# A nanobody against a Lacticaseibacillus FeoA-like protein

The target is the ferrous iron transporter FeoA-like domain-containing protein from Lacticaseibacillus, possibly just one domain of it.

Target sequence: MSAMQALIDVRESGAYLLMSVGGSGALRRHLAEMGLVVGKKVTVVQPASKLSGMVIFFQGQRLAISDEIASLLVVRPFAMDADTPAIALADLPLRQAGLIRTIKGDPSLRHRLMDMGLTKGTLVKIHQIAPLGDPIELAVRGYKLSIRKQDAAHVLVTEVTSDGDT

Starting nanobody, numbered sequentially along the chain: QVQLVETGGGLVQPGGSLRLSCTASGFTFSERLMTWYRQAPGKQRELVAVIDPDGDNINYTDSVRGRFTISRDNTKNMVYLQMNSLKPEDTAVYYCNVVGGRSWGQGTQVTVSS

Backbone model:
């Protein structure tokens, strides 16, 4: 079971998945320039305290995060273990999100999909599905991307919303 | 001077439904991520759901996923929480806010009991 919470409220060190970034549009863009975008993993090294901001490990570096910034980052524990089922992106329901686990297919296909921004550890969401079921429009890293259903079938995701109450 | 007014709570039986509403003012609603929180007696306030300004990025805490739906109407500065298949553990005072907000409304009580 995993609870969604503001990063400032995290009390245990460990790995977390960034689910939402709050704040004004300008501040969200600033955080995005630092690489703090939805779908990224952050590791809490030291929870926030009154004397210092939270310390995280992110992109190979230790960063001190102010209480204000930590309050704008909504996270959940990174609890996607090997037992969590993976489904094809093509089978992800409308308006649902998945975290990319792997991309199958030959090297040419994998390279093309990765060039489109579909890389391991990336959060993708089904934004629209065309009336005939193809193409599928995704929301990825703040932009929209159209993909053929057959290509989406090679992208395996862990449903973020499929963790449910069970 | 953020103001948040939550309504729609009540007493319902397990398996029932409620729709919560939140009217927000004192900030540019259409630019902010909105949340629902809840606080059960003797527990800390917990984040339940979050929705981005466009409604495209929506996230739920695990215990409510599949049962609750957050939505927003930027023309009315309102955020909603549709609560289906309610369970006794959903009993709490429910609050809306912006992500990172420090001002709180009075909340609306949801009680699920047989």
């Amino acid at each position: 079971m995993s609870a969604m919470q503001a990063l400032i409220d995290v009390r245990e060190s460990g790995a977390y998945l960034l689910m939402s970034v709050g704040g004004s549009g300008a501040l969200r863009r600033h955080l995005a320039e630092m690489g703090l975008v939805v779908g990224k993993k952050v590791t809490v090294v030291q929870p926030a305290s009154k004397l210092s901001g939270m310390v995280i490990f992110f992109q190979g570096q230790r960063l001190a995060i102010s209480d204000e910034i930590a309050s704008l980052l909504v996270v959940r524990p990174f609890a996607m273990d090997a037992d969590t089922p993976a489904i094809a992106l093509a089978d992800l329901p409308l308006r649902q999100a998945g975290l990319i686990r792997t991309i199958k297919g030959d090297p040419s296909l994998r390279h093309r999909l990765m060039d489109m921004g579909l890389t391991k550890g990336t959060l993708v969401k089904i934004h629209q599905i065309a009336p005939l079921g193809d193409p599928i429009e995704l929301a990825v890293r703040g932009y929209k991307l159209s993909i053929r259903k057959q290509d989406a079938a090679h992208v395996l995701v862990t449903e973020v919303t499929s963790d449910g109450d069970t | 001077q953020v103001q948040l007014v939550e309504t729609g709570g009540g007493l319902v039986q397990p398996g029932g439904s409620l729709r919560l509403s939140c009217t927000a003012s004192g900030f540019t609603f259409s630019e902010r991520l909105m949340t629902w929180y809840r606080q059960a007696p003797g527990k800390q306030r917990e984040l339940v759901a979050v929705i981005d300004p466009d409604g495209d990025n929506i996230n739920y805490t695990d215990s409510v996923r599949g049962r609750f739906t957050i939505s927003r109407d930027n023309t009315k500065n309102m955020v909603y929480l549709q609560m289906n298949s309610l369970k006794p553990e959903d009993t709490a005072v429910y609050y809306c806010n912006v992500v990172g907000g420090r001002s709180w409304g009075q909340g609306t009580q949801v009680t699920v009991s047989s």

Every structure and outcome here is a computed prediction, untested by experiment.

## CDR3 and the CDR2 loop

The first trial changes the binder's Gly100 to Asn, and the way I see it, this is a predicted loss for binding. The comparison is always with the template, the best design so far, which for now is the starting nanobody. Gly100, in CDR3, only grazes the target's helical Ser71 and Leu72, whereas Asn hydrogen-bonds to Ser71 and rests against Leu72. Over in CDR1, however, the binder's Leu33 loses contact with the target's Arg28. Making room for a side chain may shift the binder enough to outweigh the new bond, and the glycine stays.

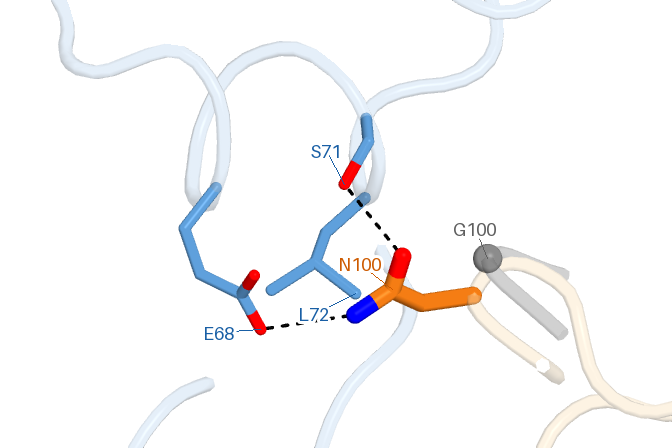
Gly100 to Asn beside the target's Glu68, Ser71 and Leu72, with the old residue in gray, the new one in orange and target residues in blue. Only one of the repeated predictions is pictured each time, with dashes for its possible hydrogen bonds; the text follows the consensus of the predictions, so the two can differ.

The second trial takes Ile58 to Ala in CDR2, and next to the template this variant is predicted to bind worse. Neither side chain holds a steady contact with the target, but both neighbors suffer. The binder's Asn57 loses its hydrogen bond to the backbone of the target's Met19, and Asn59 loses its packing against Met4 and its hydrogen bond to Ser20. I infer that Ile58 helps hold this stretch of the nanobody in position.

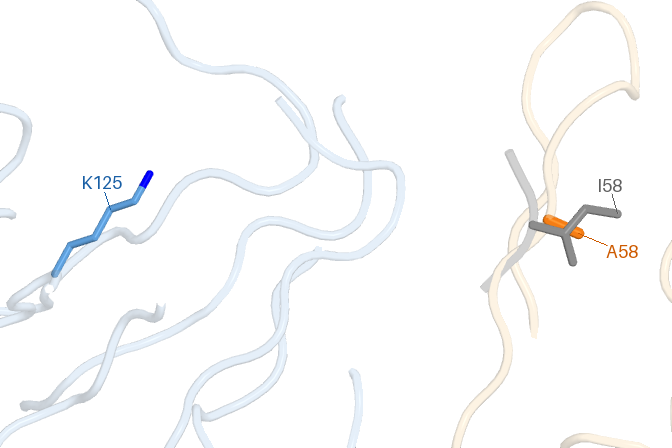
Ile58 to Ala, shown with the target's Lys125.

The Asn57 to His variant, modelled with the target, is seemingly a far weaker binder. In the template, Asn57 hydrogen-bonds to the backbone of Met19, on a target strand. With His, the binder has no reliable placement, so there are no new contacts to interpret. The ring may present its polar atoms at the wrong angle for that bond, though this is a guess.

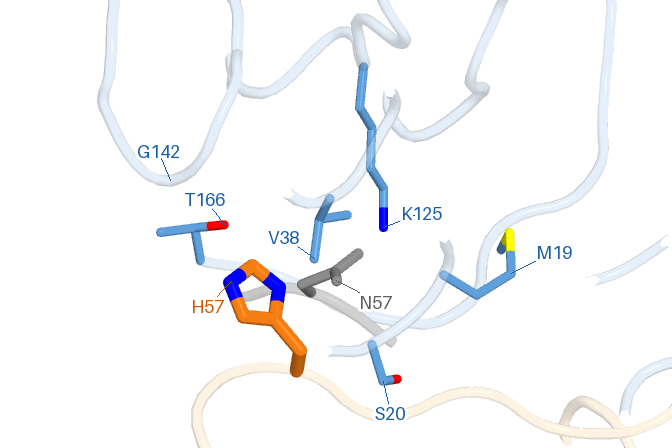
Asn57 to His, with target residues including Met19, Ser20, Val38 and Lys125.

Changing Ile58 to Lys is, as I read it, a predicted loss for binding. Like Ile, Lys has no lasting contact with the target, and the only difference is that the binder's Leu33 gains contact with the target's Ser20. That does not explain the result. Since both a small and a long, charged replacement fall short, the branched hydrophobic shape of Ile may matter within the nanobody itself.

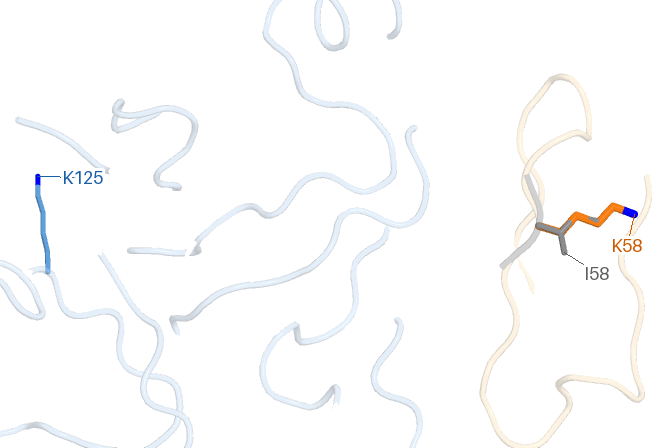
Ile58 to Lys, shown with the target's Lys125.

Compared with the template, the Gly55 to Asp variant is expected to bind worse. This CDR2 position stays clear of the target with either residue, so the contacts offer no explanation. The loop may need glycine's backbone freedom, or may dislike another negative charge among its own Asp52, Asp54 and Asp56.

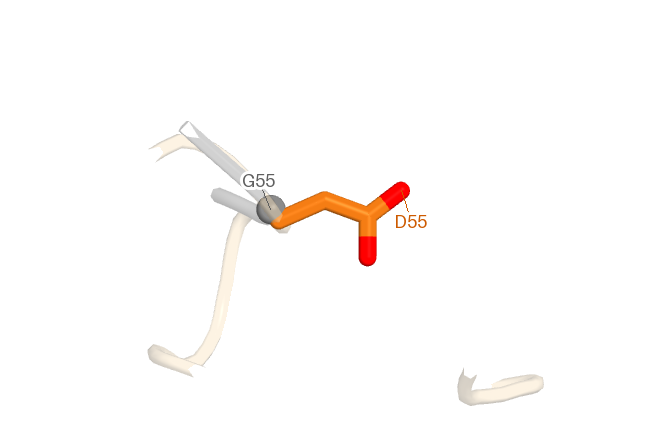
Gly55 to Asp, with no target residue near enough to be drawn.

Back in CDR3, Gly100 to Ile gives what looks in the model like a much weaker binder. The glycine's light touch on the target's Ser71 and Leu72 gives way to a complex with no dependable arrangement. A bulky side chain that branches next to the backbone may be hard to fit against this helix.

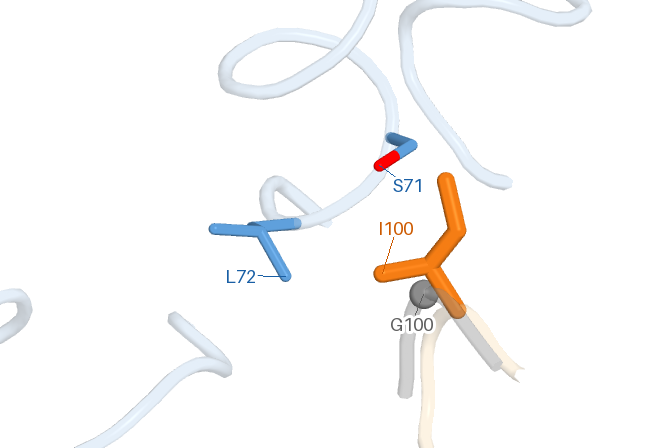
Gly100 to Ile, with the variant laid onto the template's pose beside the target's Ser71 and Leu72.

Gly100 to Leu is, to my eye, a large predicted loss for binding. Again the binder finds no convincing position, so moving the branch farther from the backbone does not help. Asn, Ile and Leu all trail glycine, which suggests that this position needs either very little bulk or a backbone conformation that glycine adopts most easily. After all these trials, the starting design remains the template.

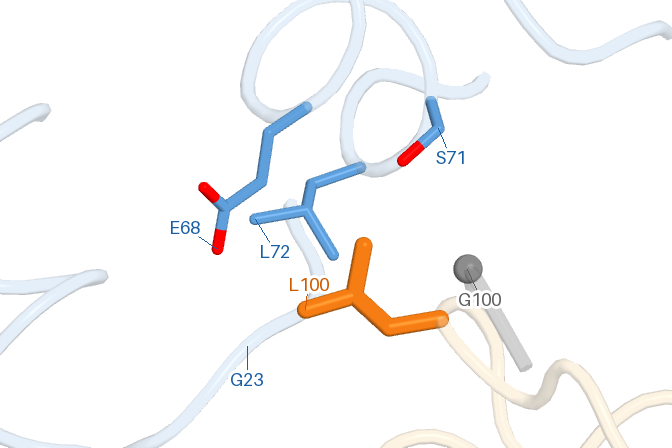
Gly100 to Leu, with the variant laid onto the template's pose near the target's Gly23, Glu68, Ser71 and Leu72.

## Facing the target's strands

Next to the template, the Val99 to Leu variant is predicted to bind better. In CDR3, Val99 lies against the target's Gly22, Leu72 and Val74, and Leu keeps the two hydrophobic partners while giving up Gly22. Elsewhere, the binder's Leu47 picks up the target's Gln5 and the backbone of the binder's Tyr60 hydrogen-bonds to Arg76, while the binder's Asp62 loses its bond to the backbone of Ser2. The longer side chain probably suits the greasy patch and reseats the binder a little. Leu99 is carried forward in the new template.

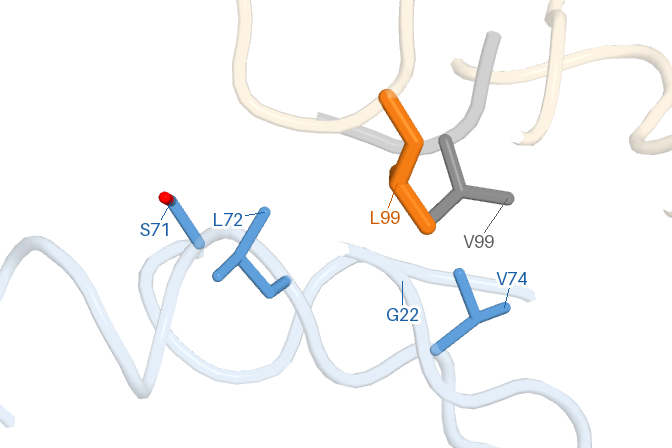
Val99 to Leu among the target's Gly22, Ser71, Leu72 and Val74.

Modelled in the complex, the Asn59 to Ile variant appears to be a far weaker binder. Asn59, in CDR2, packs against the target's Met4 and Met19 and hydrogen-bonds to both the Met19 backbone and Ser20. Ile preserves the packing, but its side chain can form neither bond. The binder's Arg65 also moves away from the like charge of the target's Arg76, evidently without making up the difference. The lost polar contacts may matter in this template, as may the fit of the bulkier Ile, and Asn59 stays.

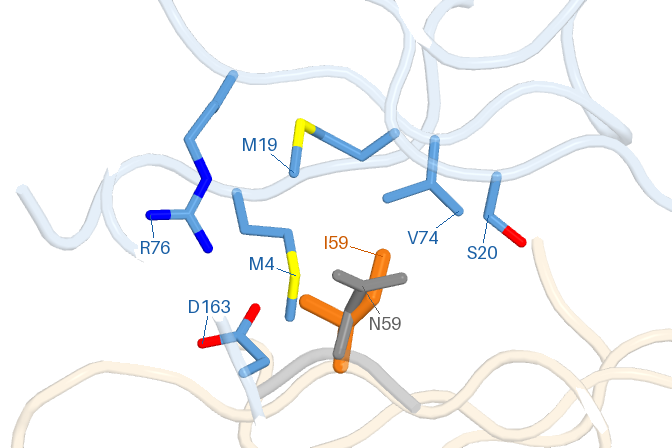
Asn59 to Ile, with target residues including Met4, Met19, Ser20 and Arg76.

The way I see it, Leu33 to Asn is a predicted gain for binding. In CDR1, Leu33 leans on the target's Val21, Gly22 and Arg28, while Asn hydrogen-bonds to Ser20 and the Val21 backbone instead. The binder's Asn59 gives up its own bond to Ser20, and Tyr60 loses its backbone bond to Arg76. An amide can satisfy a hydroxyl and exposed strand backbone that leucine can only cover, which plausibly accounts for the improvement. Asn33 joins Leu99 in the template.

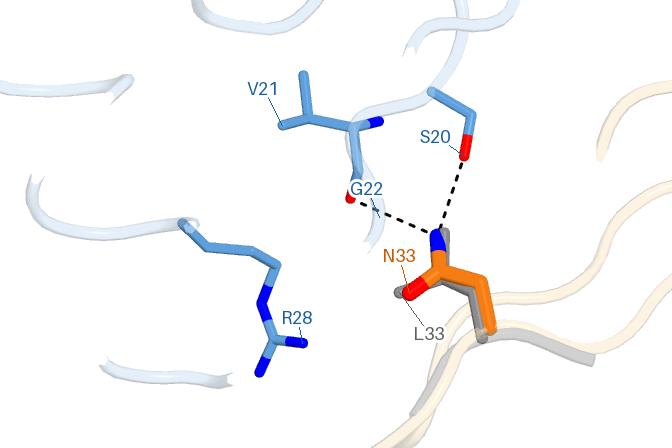
Leu33 to Asn beside the target's Ser20, Val21, Gly22 and Arg28.

Set against that template, the Asn33 to Ile variant is expected to bind far worse. Both hydrogen bonds go, and Ile merely brushes the target's Ser20, Val21 and Gly22. The rest of CDR1 lets go too, with the binder's Glu31 losing its backbone bond to Arg28 and Arg32 coming off Gly23. The binder's Val50 trades the target's Ser20 for Val74, and Asn59 regains its bond to Ser20. Since Leu did pack here, I suspect Ile has an awkward shape as well as lacking the amide. Asn33 is retained.

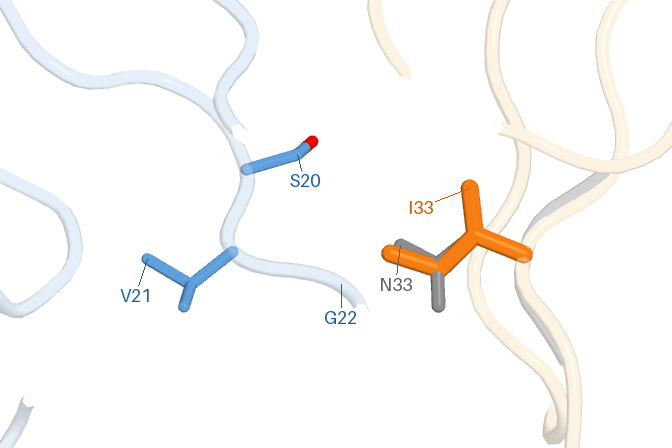
Asn33 to Ile, with the template laid onto the new pose beside the target's Ser20, Val21 and Gly22.

## The CDR2 surface and the Leu72–Val74 patch

The Asn57 to Trp variant, modelled with the target, is seemingly a weaker binder. Trp keeps the hydrogen bond to the Met19 backbone and adds packing against the target's Val38, Leu123, Lys125 and Ala139. The binder's Asp56 gains packing and a salt bridge with the target's Lys144, and the backbone of the binder's Ile58 bonds to Lys125. These added contacts leave the decline unexplained, and show that a larger interface need not be a better one. With both His and Trp falling short, the compact Asn seems the better fit and stays.

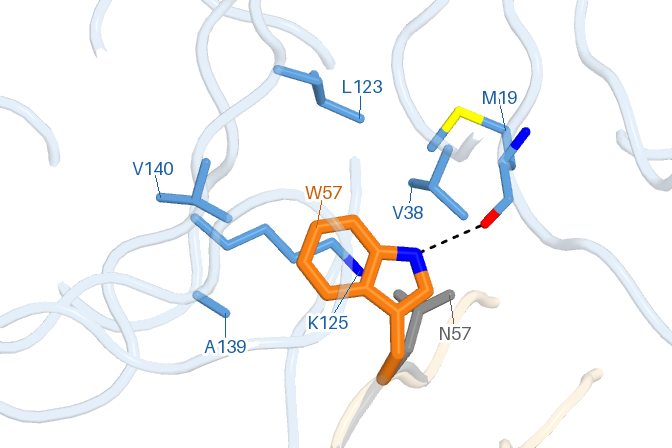
Asn57 to Trp, with the template laid onto the new pose near target residues including Met19, Val38, Leu123, Lys125 and Ala139.

I read Leu99 to Phe as a large predicted loss for binding. Leu sits against the target's Leu72 and Val74, but with Phe the model cannot settle on how the two proteins meet. The patch seems to accept Val and prefer Leu, while a rigid aromatic ring is probably more than it can hold. The template keeps Leu99.

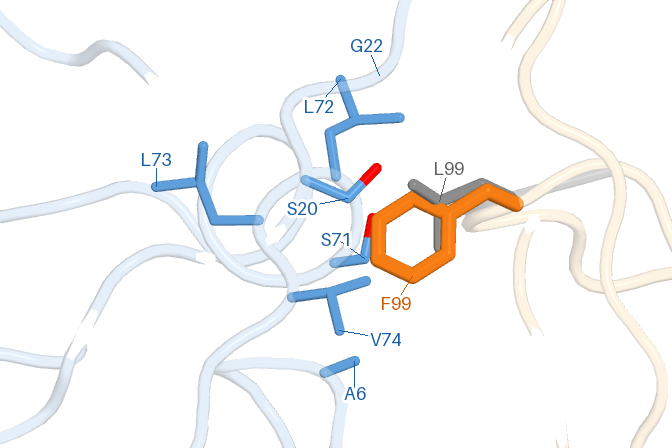
Leu99 to Phe, with the variant laid onto the template's pose among target residues including Gly22, Leu72 and Val74.

Next to the template, the Asn59 to Val variant is predicted to bind about equally well. Val keeps the packing against the target's Met4 and Met19 and drops the hydrogen bond to the Met19 backbone, while the binder's Val50 shifts from Met4 and Ser20 to Val74. So that bond looks dispensable here, despite the earlier result with Ile. Val may fit because it is smaller, or Asn33 may have eased the demands on this position by taking over Ser20. Side chain and template both differ, so I cannot separate these ideas. With no gain, Asn59 remains.

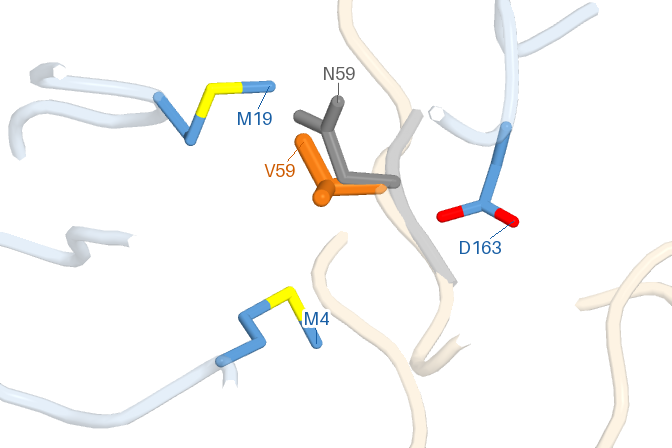
Asn59 to Val, with the template laid onto the new pose beside the target's Met4, Met19 and Asp163.

Modelled in the complex, the Pro53 to Trp variant looks like a stronger binder. Pro53, in CDR2, hardly reaches Arg28 on a target helix, whereas Trp packs against it. The neighboring binder residue, Asp52, also gains a hydrogen bond to the target's Ser20. A broad indole ring is a natural partner for arginine's long chain and flat, charged tip, and removing proline may also let the loop adjust. Trp53 is carried forward.

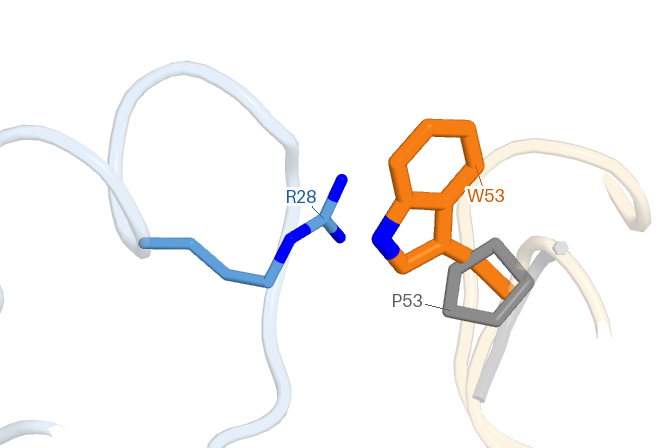
Pro53 to Trp, with the template laid onto the new pose beside the target's Arg28.

## What this target wants

The best design overall combines Val99 to Leu, Leu33 to Asn and Pro53 to Trp. It is predicted to bind far better than the starting nanobody, with a confidently modelled interface.

Final sequence: QVQLVETGGGLVQPGGSLRLSCTASGFTFSERNMTWYRQAPGKQRELVAVIDWDGDNINYTDSVRGRFTISRDNTKNMVYLQMNSLKPEDTAVYYCNVLGGRSWGQGTQVTVSS

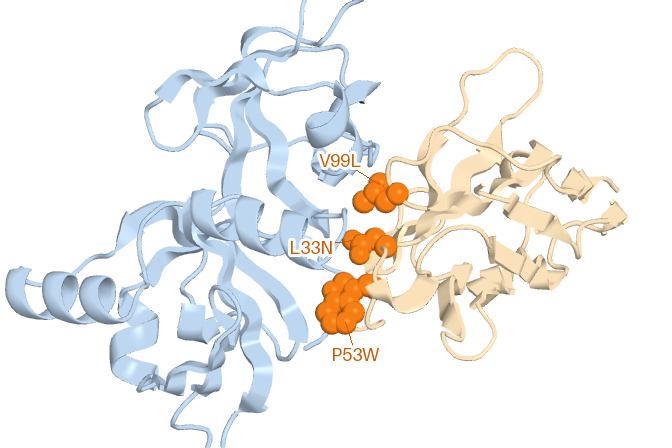
The whole final complex, with the target in pale blue, the binder in pale orange and the side chains that differ from the start as orange spheres.

The predictions favor small polar side chains along the target's Met19 to Val21 strand. The binder's Asn33 bonds to Ser20 and the Val21 backbone, Asp52 to Ser20, and Asn57 and Asn59 to the Met19 backbone. Position 59 also packs against Met4 and Met19, and tolerates Val in the template carrying Asn33.

Around that strand, they favor well-sized packing groups, with Leu at binder position 99 against Leu72 and Val74, and Trp at 53 against Arg28. The binder's Leu47 and Val50 cover Met4 and Val74, Glu31 and Arg32 meet Arg28 and Gly23, and Asp62 and Arg65 touch Ser2 and Thr161, although none of these six positions was varied.

The predictions argue against Ile at binder positions 33 and 59, and against aromatic rings at 57 and 99. They also favor keeping Gly55, Ile58 and Gly100, which make little or no contact with the target yet do better than every replacement tried.